# Fitting a nanobody to the strands and loops of ClpS

How do you grip a protein surface where greasy side chains, acidic side chains and bare backbone sit side by side? The greasy parts gain from being covered, while every polar group taken out of water needs a new partner. That is the problem posed by our site on ClpS, the bacterial adapter protein of the ATP-dependent Clp protease.

Here is the target: MGVSDTATRTQPRTQTRTPPQYKVLLLNDDYTPMDFVVEVLMRFFGKSELEAVRVMLEVHHAGVGVAGVYPFEIAETKVAQVTRAAQQAEYPLQCTLEPE

And here is our starting nanobody: QVQLVESGGGLVQAGGSLRLSCAASGFTDSIFRVNWFRRAPGKEREFVAAIRWSRELTFYTDSVQGRFTISRDHAKNTVSLQMNSLRPEDTAVYYCAAVAGGRSVRFLYWGQGTRVTVSA

Predicted structure:
């Protein structure tokens, strides 16, 4: 007896909207070393080395790269982490937000 | 309403000059940096030049160093890009982008772009 017991209509899931998301951006300045950008992406954004190099190349060539996408409070924390690291290393690297 | 409006683009022969302007209006927060980017046909956007607002410290990509000069008009909220010794490879849409915000959070705002065409 092959019973497809219930082709259950999935009850419509009431969707809770996710919080607004923000892109965390890195801006090229041609003075911040590429290795530092890779280090930032790995350390604060959890990128693998391959992913960090890809994003670093985007920053270098396109002038702006997306380091990650997060809810506002997390994105703000990421900006603060990068800004402090750049200040401590004395690099002009800028980190900004943009709504997704 | 925050606005960045570029102007000054056009057609010019190689070796010629153009001056681009970026007028900023509607900013209620401090502007920290103004950038110029460009996008050539079939290519990705690239960084050209930037100026820090308060100290007028400037940055340039290698290919424009010595030919382009970014400057700020203190009497107006405008930034200019003087482009000298233009080459066909400088052909692109040029975008003004401003970094503005408060002490801990900053946003990037974009203009609509102005077209520069350099003919051989």
């Amino acid at each position: 007896m092959g019973v497809s017991d219930t082709a259950t209509r999935t009850q419509p899931r009431t969707q809770t909207r996710t919080p607004p998301q923000y892109k965390v951006l890195l801006l090229n300045d041609d003075y911040t070393p590429m290795d530092f950008v890779v280090e930032v992406l790995m350390r604060f954004f959890g990128k693998s080395e391959l992913e960090a190099v890809r994003v670093m190349l985007e920053v270098h060539h396109a002038g702006v790269g997306v380091a990650g996408v997060y809810p506002f409070e997390i994105a703000e924390t990421k900006v603060a982490q990068v800004t402090r690291a750049a200040q401590q290393a004395e690099y002009p690297l800028q980190c900004t937000l943009e709504p997704e | 309403q925050v606005q960045l409006v570029e102007s000054g683009g056009g057609l010019v022969q190689a070796g010629g000059s153009l001056r681009l302007s970026c007028a900023a209006s509607g900013f209620t927060d401090s502007i920290f940096r103004v950038n110029w980017f460009r996008r050539a046909p079939g290519k990705e956007r690239e960084f050209v030049a930037a100026i820090r607002w308060s100290r007028e410290l400037t940055f340039y990509t290698d290919s424009v160093q010595g030919r382009f000069t970014i400057s700020r008009d203190h009497a107006k909220n405008t930034v200019s890009l003087q482009m000298n010794s233009l080459r066909p490879e400088d052909t692109a849409v040029y975008y003004c982008a401003a970094v503005a915000g408060g002490r801990s959070v900053r946003f990037l705002y974009w203009g609509q772009g102005t077209r520069v065409t350099v003919s051989a």

All structures here are computed, and every verdict on binding is a prediction drawn from a modelled interface, with nothing measured. Residues are numbered sequentially along each chain, without an antibody numbering scheme. Every mutation is in the binder, and each trial is compared with the current lead, the best design up to that point.

## Across the three CDR loops

Let's begin in CDR3 with V99H, which ranks lower than the starting design. A small, branched hydrocarbon gives way to a larger, polar ring. Neither version settles into a reliable position on ClpS, so we cannot trace the result to any contact.

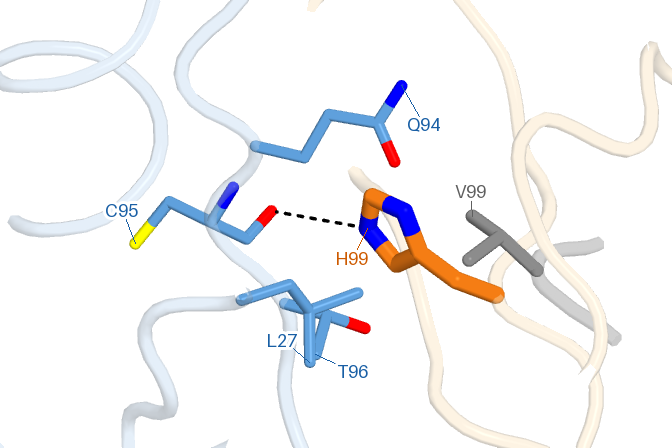
V99H is shown near target L27, Q94, C95 and T96, with the old side chain in gray, the new one in orange and the target's residues in blue. Throughout, dashed lines are the polar contacts of just the one model drawn; the discussion ignores those that don't recur across predictions.

Further along CDR3, F107A gives a poorer predicted binder. Alanine removes the aromatic ring and most of the surface this residue could bury. That loss may matter, but the placement of the nanobody is uncertain both before and after.

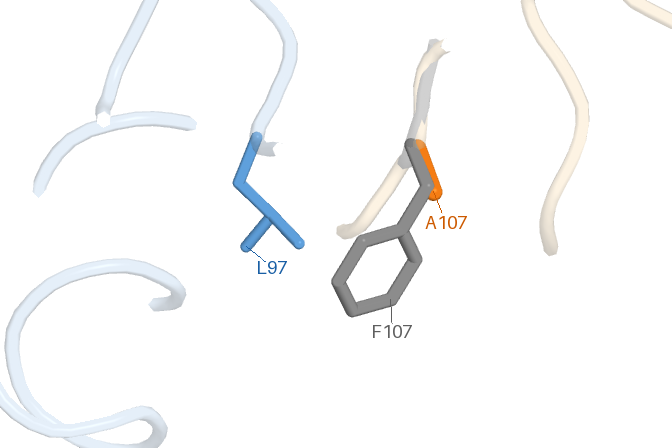
F107A appears with target L97, the old binder laid onto the new pose.

Over in CDR2 we have F59I, and the predicted effect is negative. Isoleucine is still hydrophobic, but it trades a flat ring for a branched chain. Perhaps greasiness alone is not enough here, though there is no dependable complex in which to check.

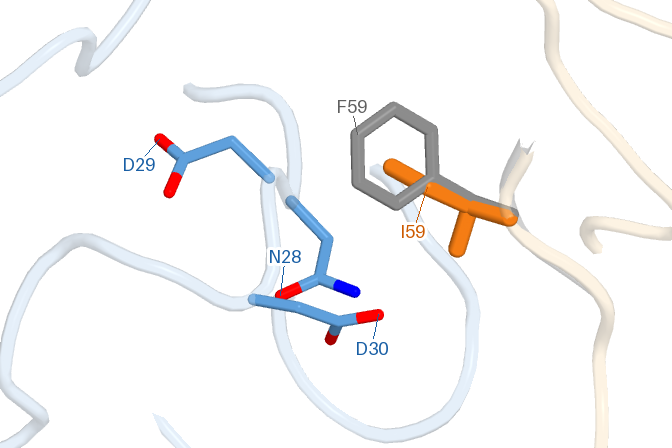
F59I is drawn beside target N28, D29 and D30, with the old binder superimposed on the new pose.

Now take R33K, in CDR1: predicted affinity decreases. Lysine keeps the positive charge and gives up arginine's flat guanidinium group, which can donate hydrogen bonds in several directions. These models are too uncertain to assign a partner to either side chain.

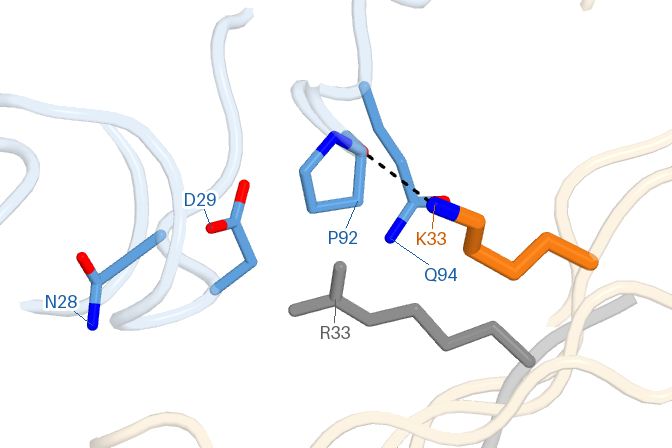
R33K is shown with target N28, D29, P92 and Q94.

The pair R33H+L108V also ranks lower. It puts a shorter, mostly neutral ring in CDR1 and trims a hydrophobic side chain in CDR3. With two mutations at once and no trustworthy view of the interface, we cannot divide the cost between them.

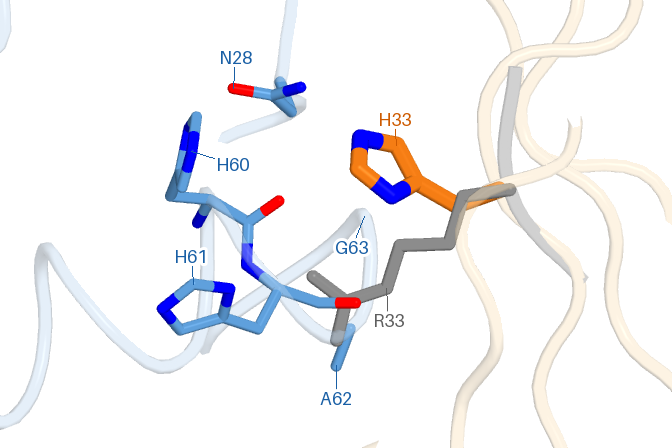
R33H appears with target N28, H60, H61, A62 and G63, the old binder overlaid on the new pose.

At the end of CDR1, N35V has a negative predicted effect. A polar amide becomes a hydrocarbon of similar size that cannot hydrogen bond. Whether this matters to the target or to the nanobody's own structure is unclear, since the binding geometry remains unresolved.

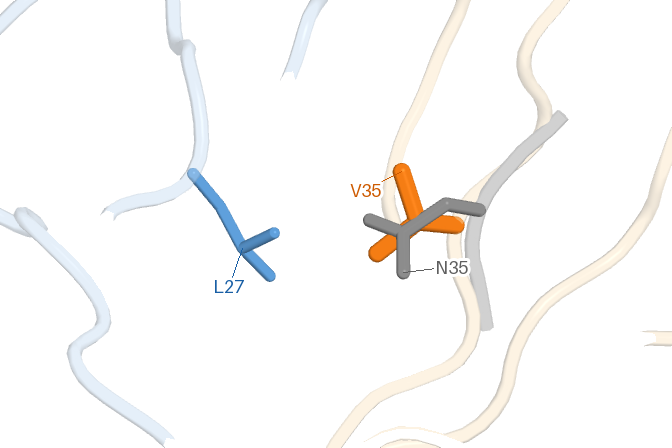
N35V is shown with target L27.

Back in CDR3, F107R is a poorer predicted binder. The side chain stays large, but it is now charged, flexible and costly to take out of water. Again, we have no reliable contacts to read.

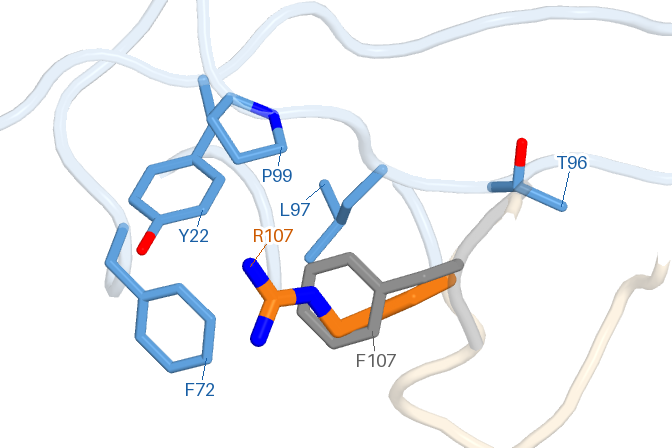
F107R is drawn among target Y22, F72, T96, L97 and P99.

With F59V in CDR2, predicted affinity decreases. Valine and isoleucine both fall short of phenylalanine here, which suggests that the ring's reach or flatness is useful. That inference rests on the ranking alone, because this complex is also poorly defined.

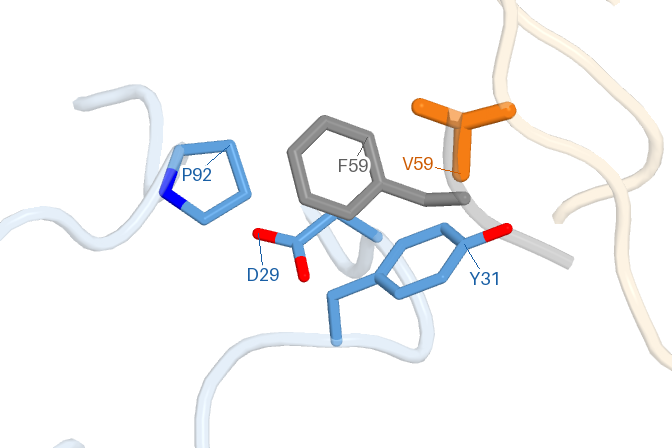
F59V appears beside target D29, Y31 and P92.

What about F107D in CDR3? It ranks lower, still without a convincing placement on the target. Small, positive and negative replacements all trail phenylalanine, as we might expect if the position calls for a large hydrophobic group. The starting design remains the current lead.

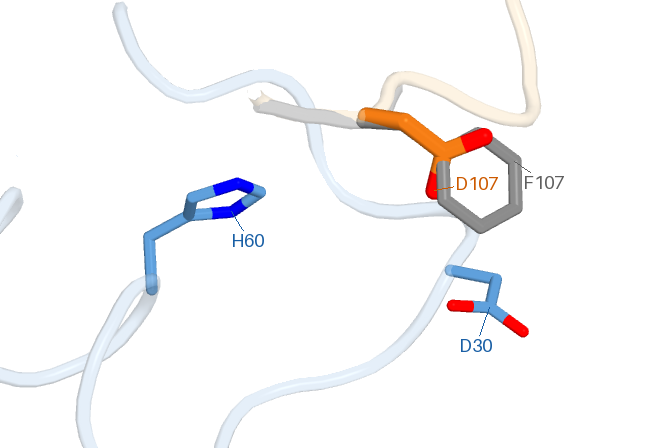
F107D is shown with target D30 and H60, the old binder laid onto the new pose.

## The target strand at T96 and the loop leading into it

Next comes R33Q+R106S, replacing an arginine in CDR1 and another in CDR3. This design ranks higher and becomes the current lead, carrying both mutations forward.

We now have a complex clear enough to interpret. Binder S106 lies against a target strand, where it hydrogen bonds to T96 through both its backbone and its side chain, and pairs backbone to backbone with L97. Binder Q33 only grazes target L27 and Q94. A plausible reading is that a small hydroxyl side chain lets CDR3 draw close to the strand, where a long arginine might get in the way. But the mutations arrive together, so this trial cannot credit either one alone.

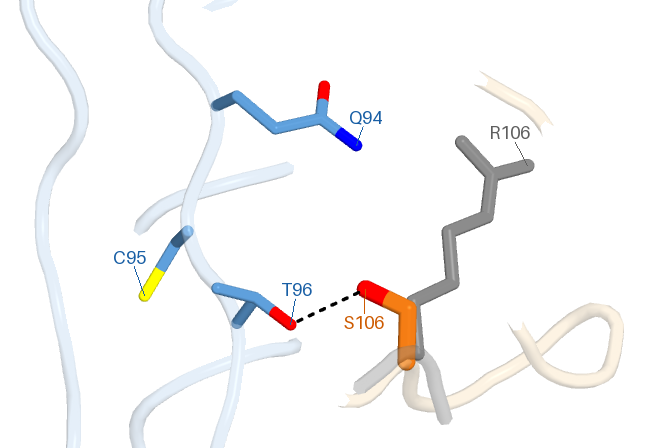
R106S is drawn with target Q94, C95 and T96.

On that background, R52Q in CDR2 gives a far better predicted binder, and it takes over as the current lead. The arginine donates a hydrogen bond to the backbone of target P92, in the loop before the strand, and the glutamine does the same. Elsewhere, binder V105 actually loses its contact with target V79.

So the contacts do not explain a gain of this size. One possibility is that a shorter, neutral amide satisfies the same backbone group without the cost of crowding a charge into the interface.

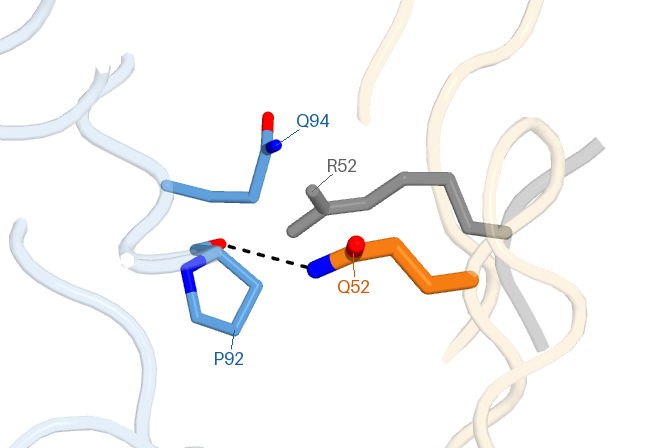
R52Q appears next to target P92 and Q94.

With V99I, at the base of CDR3, predicted affinity decreases sharply. Valine rests against target T96, whereas isoleucine, just one carbon larger, meets L27 on a neighbouring strand instead. Swapping one contact for another hardly accounts for so large a drop. Recall, though, that histidine is also bigger and also ranks lower, so space here may be tight. We keep valine.

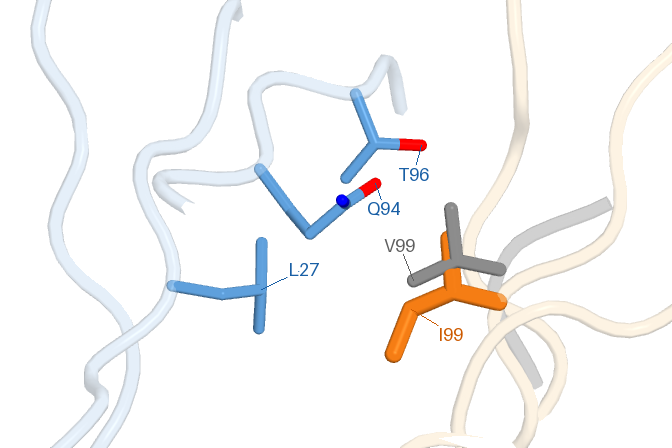
V99I is shown with target L27, Q94 and T96.

Now consider Q52K+F107Y, spanning CDR2 and CDR3, which ranks far lower. In the current lead, binder Q52 hydrogen bonds to the backbone of target P92. Binder F107 nestles against target Y22 and L97 while its backbone bonds to T96. After the mutations, the nanobody can no longer be placed with confidence.

Lysine returns a positive charge to position 52, and tyrosine adds a hydroxyl to a ring in a largely hydrophobic setting. Either could be responsible, or both, and neither is carried forward.

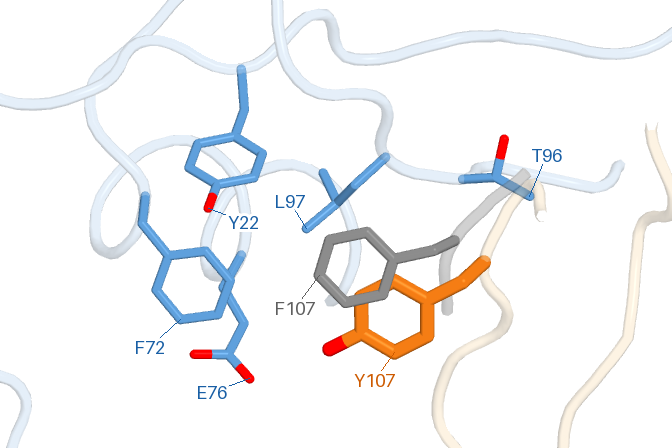
F107Y is drawn among target Y22, F72, E76, T96 and L97.

## The target loops around N28 and P92

In CDR1, Q33R restores the starting residue, and the predicted effect is strongly positive. This is now the current lead. Where glutamine only brushes the surface, arginine lies along target L27 and hydrogen bonds to both the backbone and the side chain of N28. Other contacts appear around it: binder F32 and Q52 settle against target Q94, and framework residue F47 meets target N28.

Arginine seems to suit this boundary between strand and loop, offering a hydrocarbon stem to the leucine and a polar tip to the asparagine. The result also suggests that R106S is the helpful half of the earlier pair, although position 52 has changed in between.

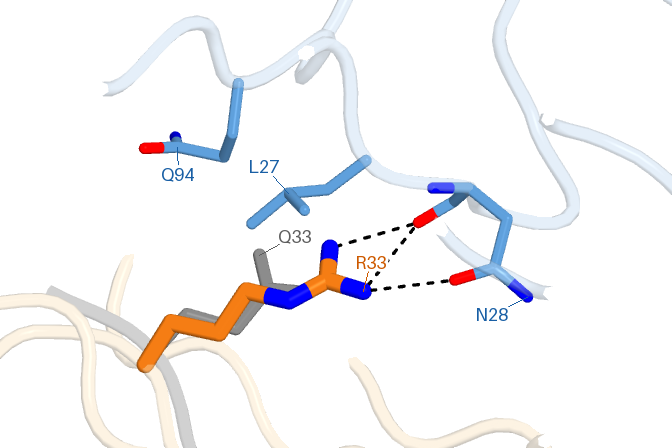
Q33R appears with target L27, N28 and Q94.

The combination R55G+S106N, in CDR2 and CDR3, is a much poorer predicted binder. Binder R55 hydrogen bonds to the backbone of target E90, while glycine makes no lasting contact. At binder position 106, asparagine keeps the backbone pairing with target L97, but merely leans on T96 where serine makes hydrogen bonds.

The disturbance spreads. Binder R33 loses its bond to the side chain of target N28, and binder F107 loses its backbone bond to target T96. New packing of binder V99 on target T96, and of binder V105 on target E76, apparently does not compensate. Both mutated positions give up hydrogen bonds, so we cannot single one out, and the current lead stands.

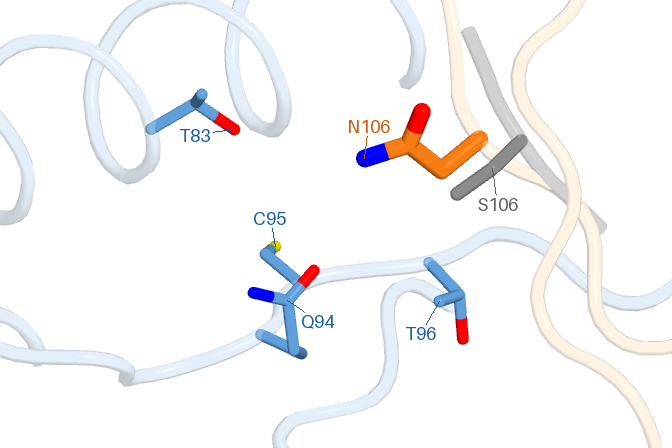
S106N is shown with target T83, Q94, C95 and T96.

For L57V in CDR2, the predicted effect is large and negative. Leucine reaches both Y31 and P92 of the target, bridging two loops, while the shorter valine holds on to neither. Binder Q52 also loses its hydrogen bond to target P92, and both it and binder F32 come away from target Q94. Leucine's extra length probably helps seat this whole side of the interface, and it stays.

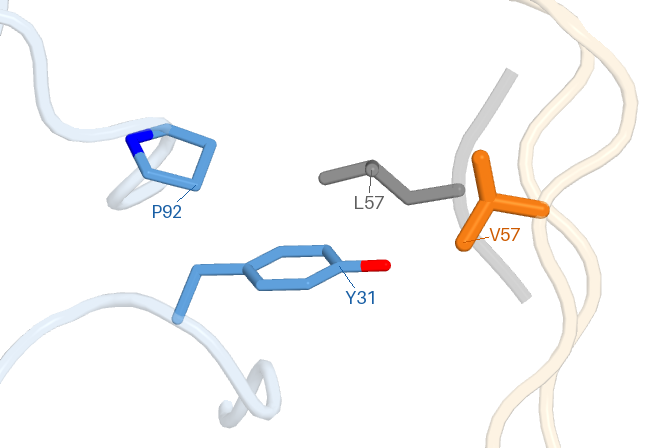
L57V is drawn beside target Y31 and P92.

## The target helix at E76

In CDR3, S104D leaves predicted affinity about the same. Serine hydrogen bonds to target E76, whereas aspartate puts a negative charge close to that glutamate. Next door, binder V105 loses its packing against target F72 and V79.

You would expect a penalty from those changes, so the contacts do not explain the tie. Perhaps this part of the interface contributes little, or water screens the two charges. The current lead keeps its serine.

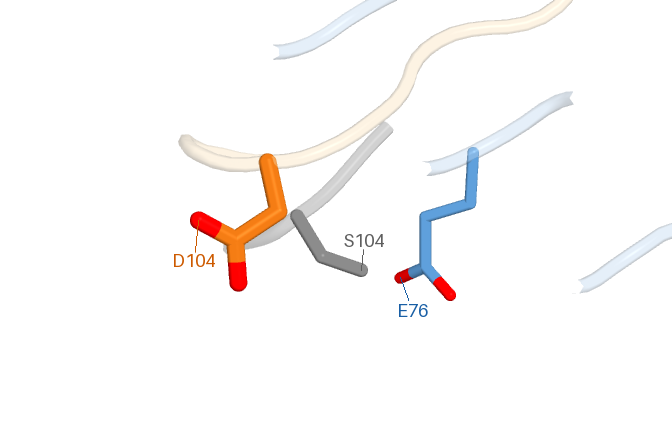
S104D appears with target E76.

## The target junction at L27 and N28

We return to R33K in CDR1, this time within a well-defined complex, and it ranks far lower than the current lead. Lysine retains the hydrogen bond to the backbone of target N28, but loses the bond to its side chain and the packing on L27. Binder F32 also parts from target Q94.

Since both residues are positive, charge alone seems insufficient. The likely advantage of arginine is its broad tip with several hydrogen bond donors at the end of a long stem, a combination that lysine, glutamine and histidine all lack.

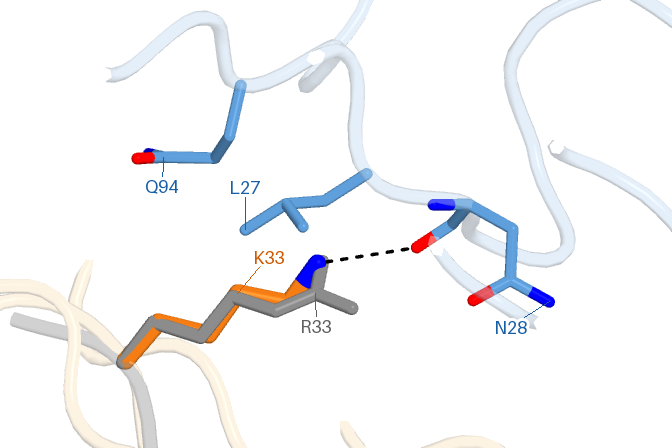
R33K is shown beside target L27, N28 and Q94.

## The whole interface

The best design overall is the one obtained with Q33R. Because that mutation restores the original arginine, it differs from the start only by R52Q+R106S. It ranks far higher than the start, and its interface is predicted with confidence.

Here is its sequence: QVQLVESGGGLVQAGGSLRLSCAASGFTDSIFRVNWFRRAPGKEREFVAAIQWSRELTFYTDSVQGRFTISRDHAKNTVSLQMNSLRPEDTAVYYCAAVAGGRSVSFLYWGQGTRVTVSA

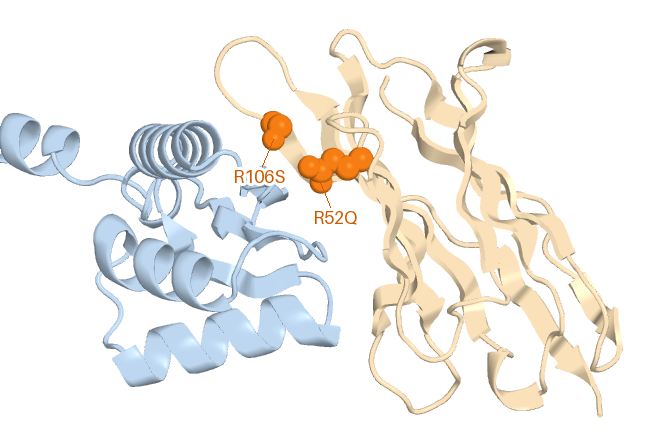
The whole complex is shown with the target in pale blue, the binder in pale orange and the side chains changed by R52Q+R106S as orange spheres.

So what does ClpS want from a binder? The predictions favor a CDR3 that runs closely along the target strand at T96 and L97. Binder S106 and L108 pair with the backbone of target L97, and the small serine hydroxyl bonds to T96. Large hydrophobic side chains cover the adjoining surface, with binder F107 on target Y22 and L97, and binder L108 on target L25.

At the target's loops, the predictions favor arginine at binder position 33 to engage L27 and N28, a neutral amide at 52 for the backbone of P92, and leucine at 57 to span Y31 and P92. They also favor an aromatic ring at binder position 59, lying across target N28, D29 and D30. Binder F32 and R55 add contacts, as do framework residues F37, F47 and W110, though no trial isolates their contributions. Position 104, facing the target helix, appears more forgiving.

The changes to avoid, by these predictions, are extra bulk at binder position 99, a shorter side chain at 57, loss of the ring at 59 or 107, and lysine in place of arginine at 33. Positive charge looks unfavorable at 52, and so, less certainly, does a larger side chain at 106. Above all, treat conservative mutations with care: on this surface, a single carbon added or removed can sharply reduce predicted affinity.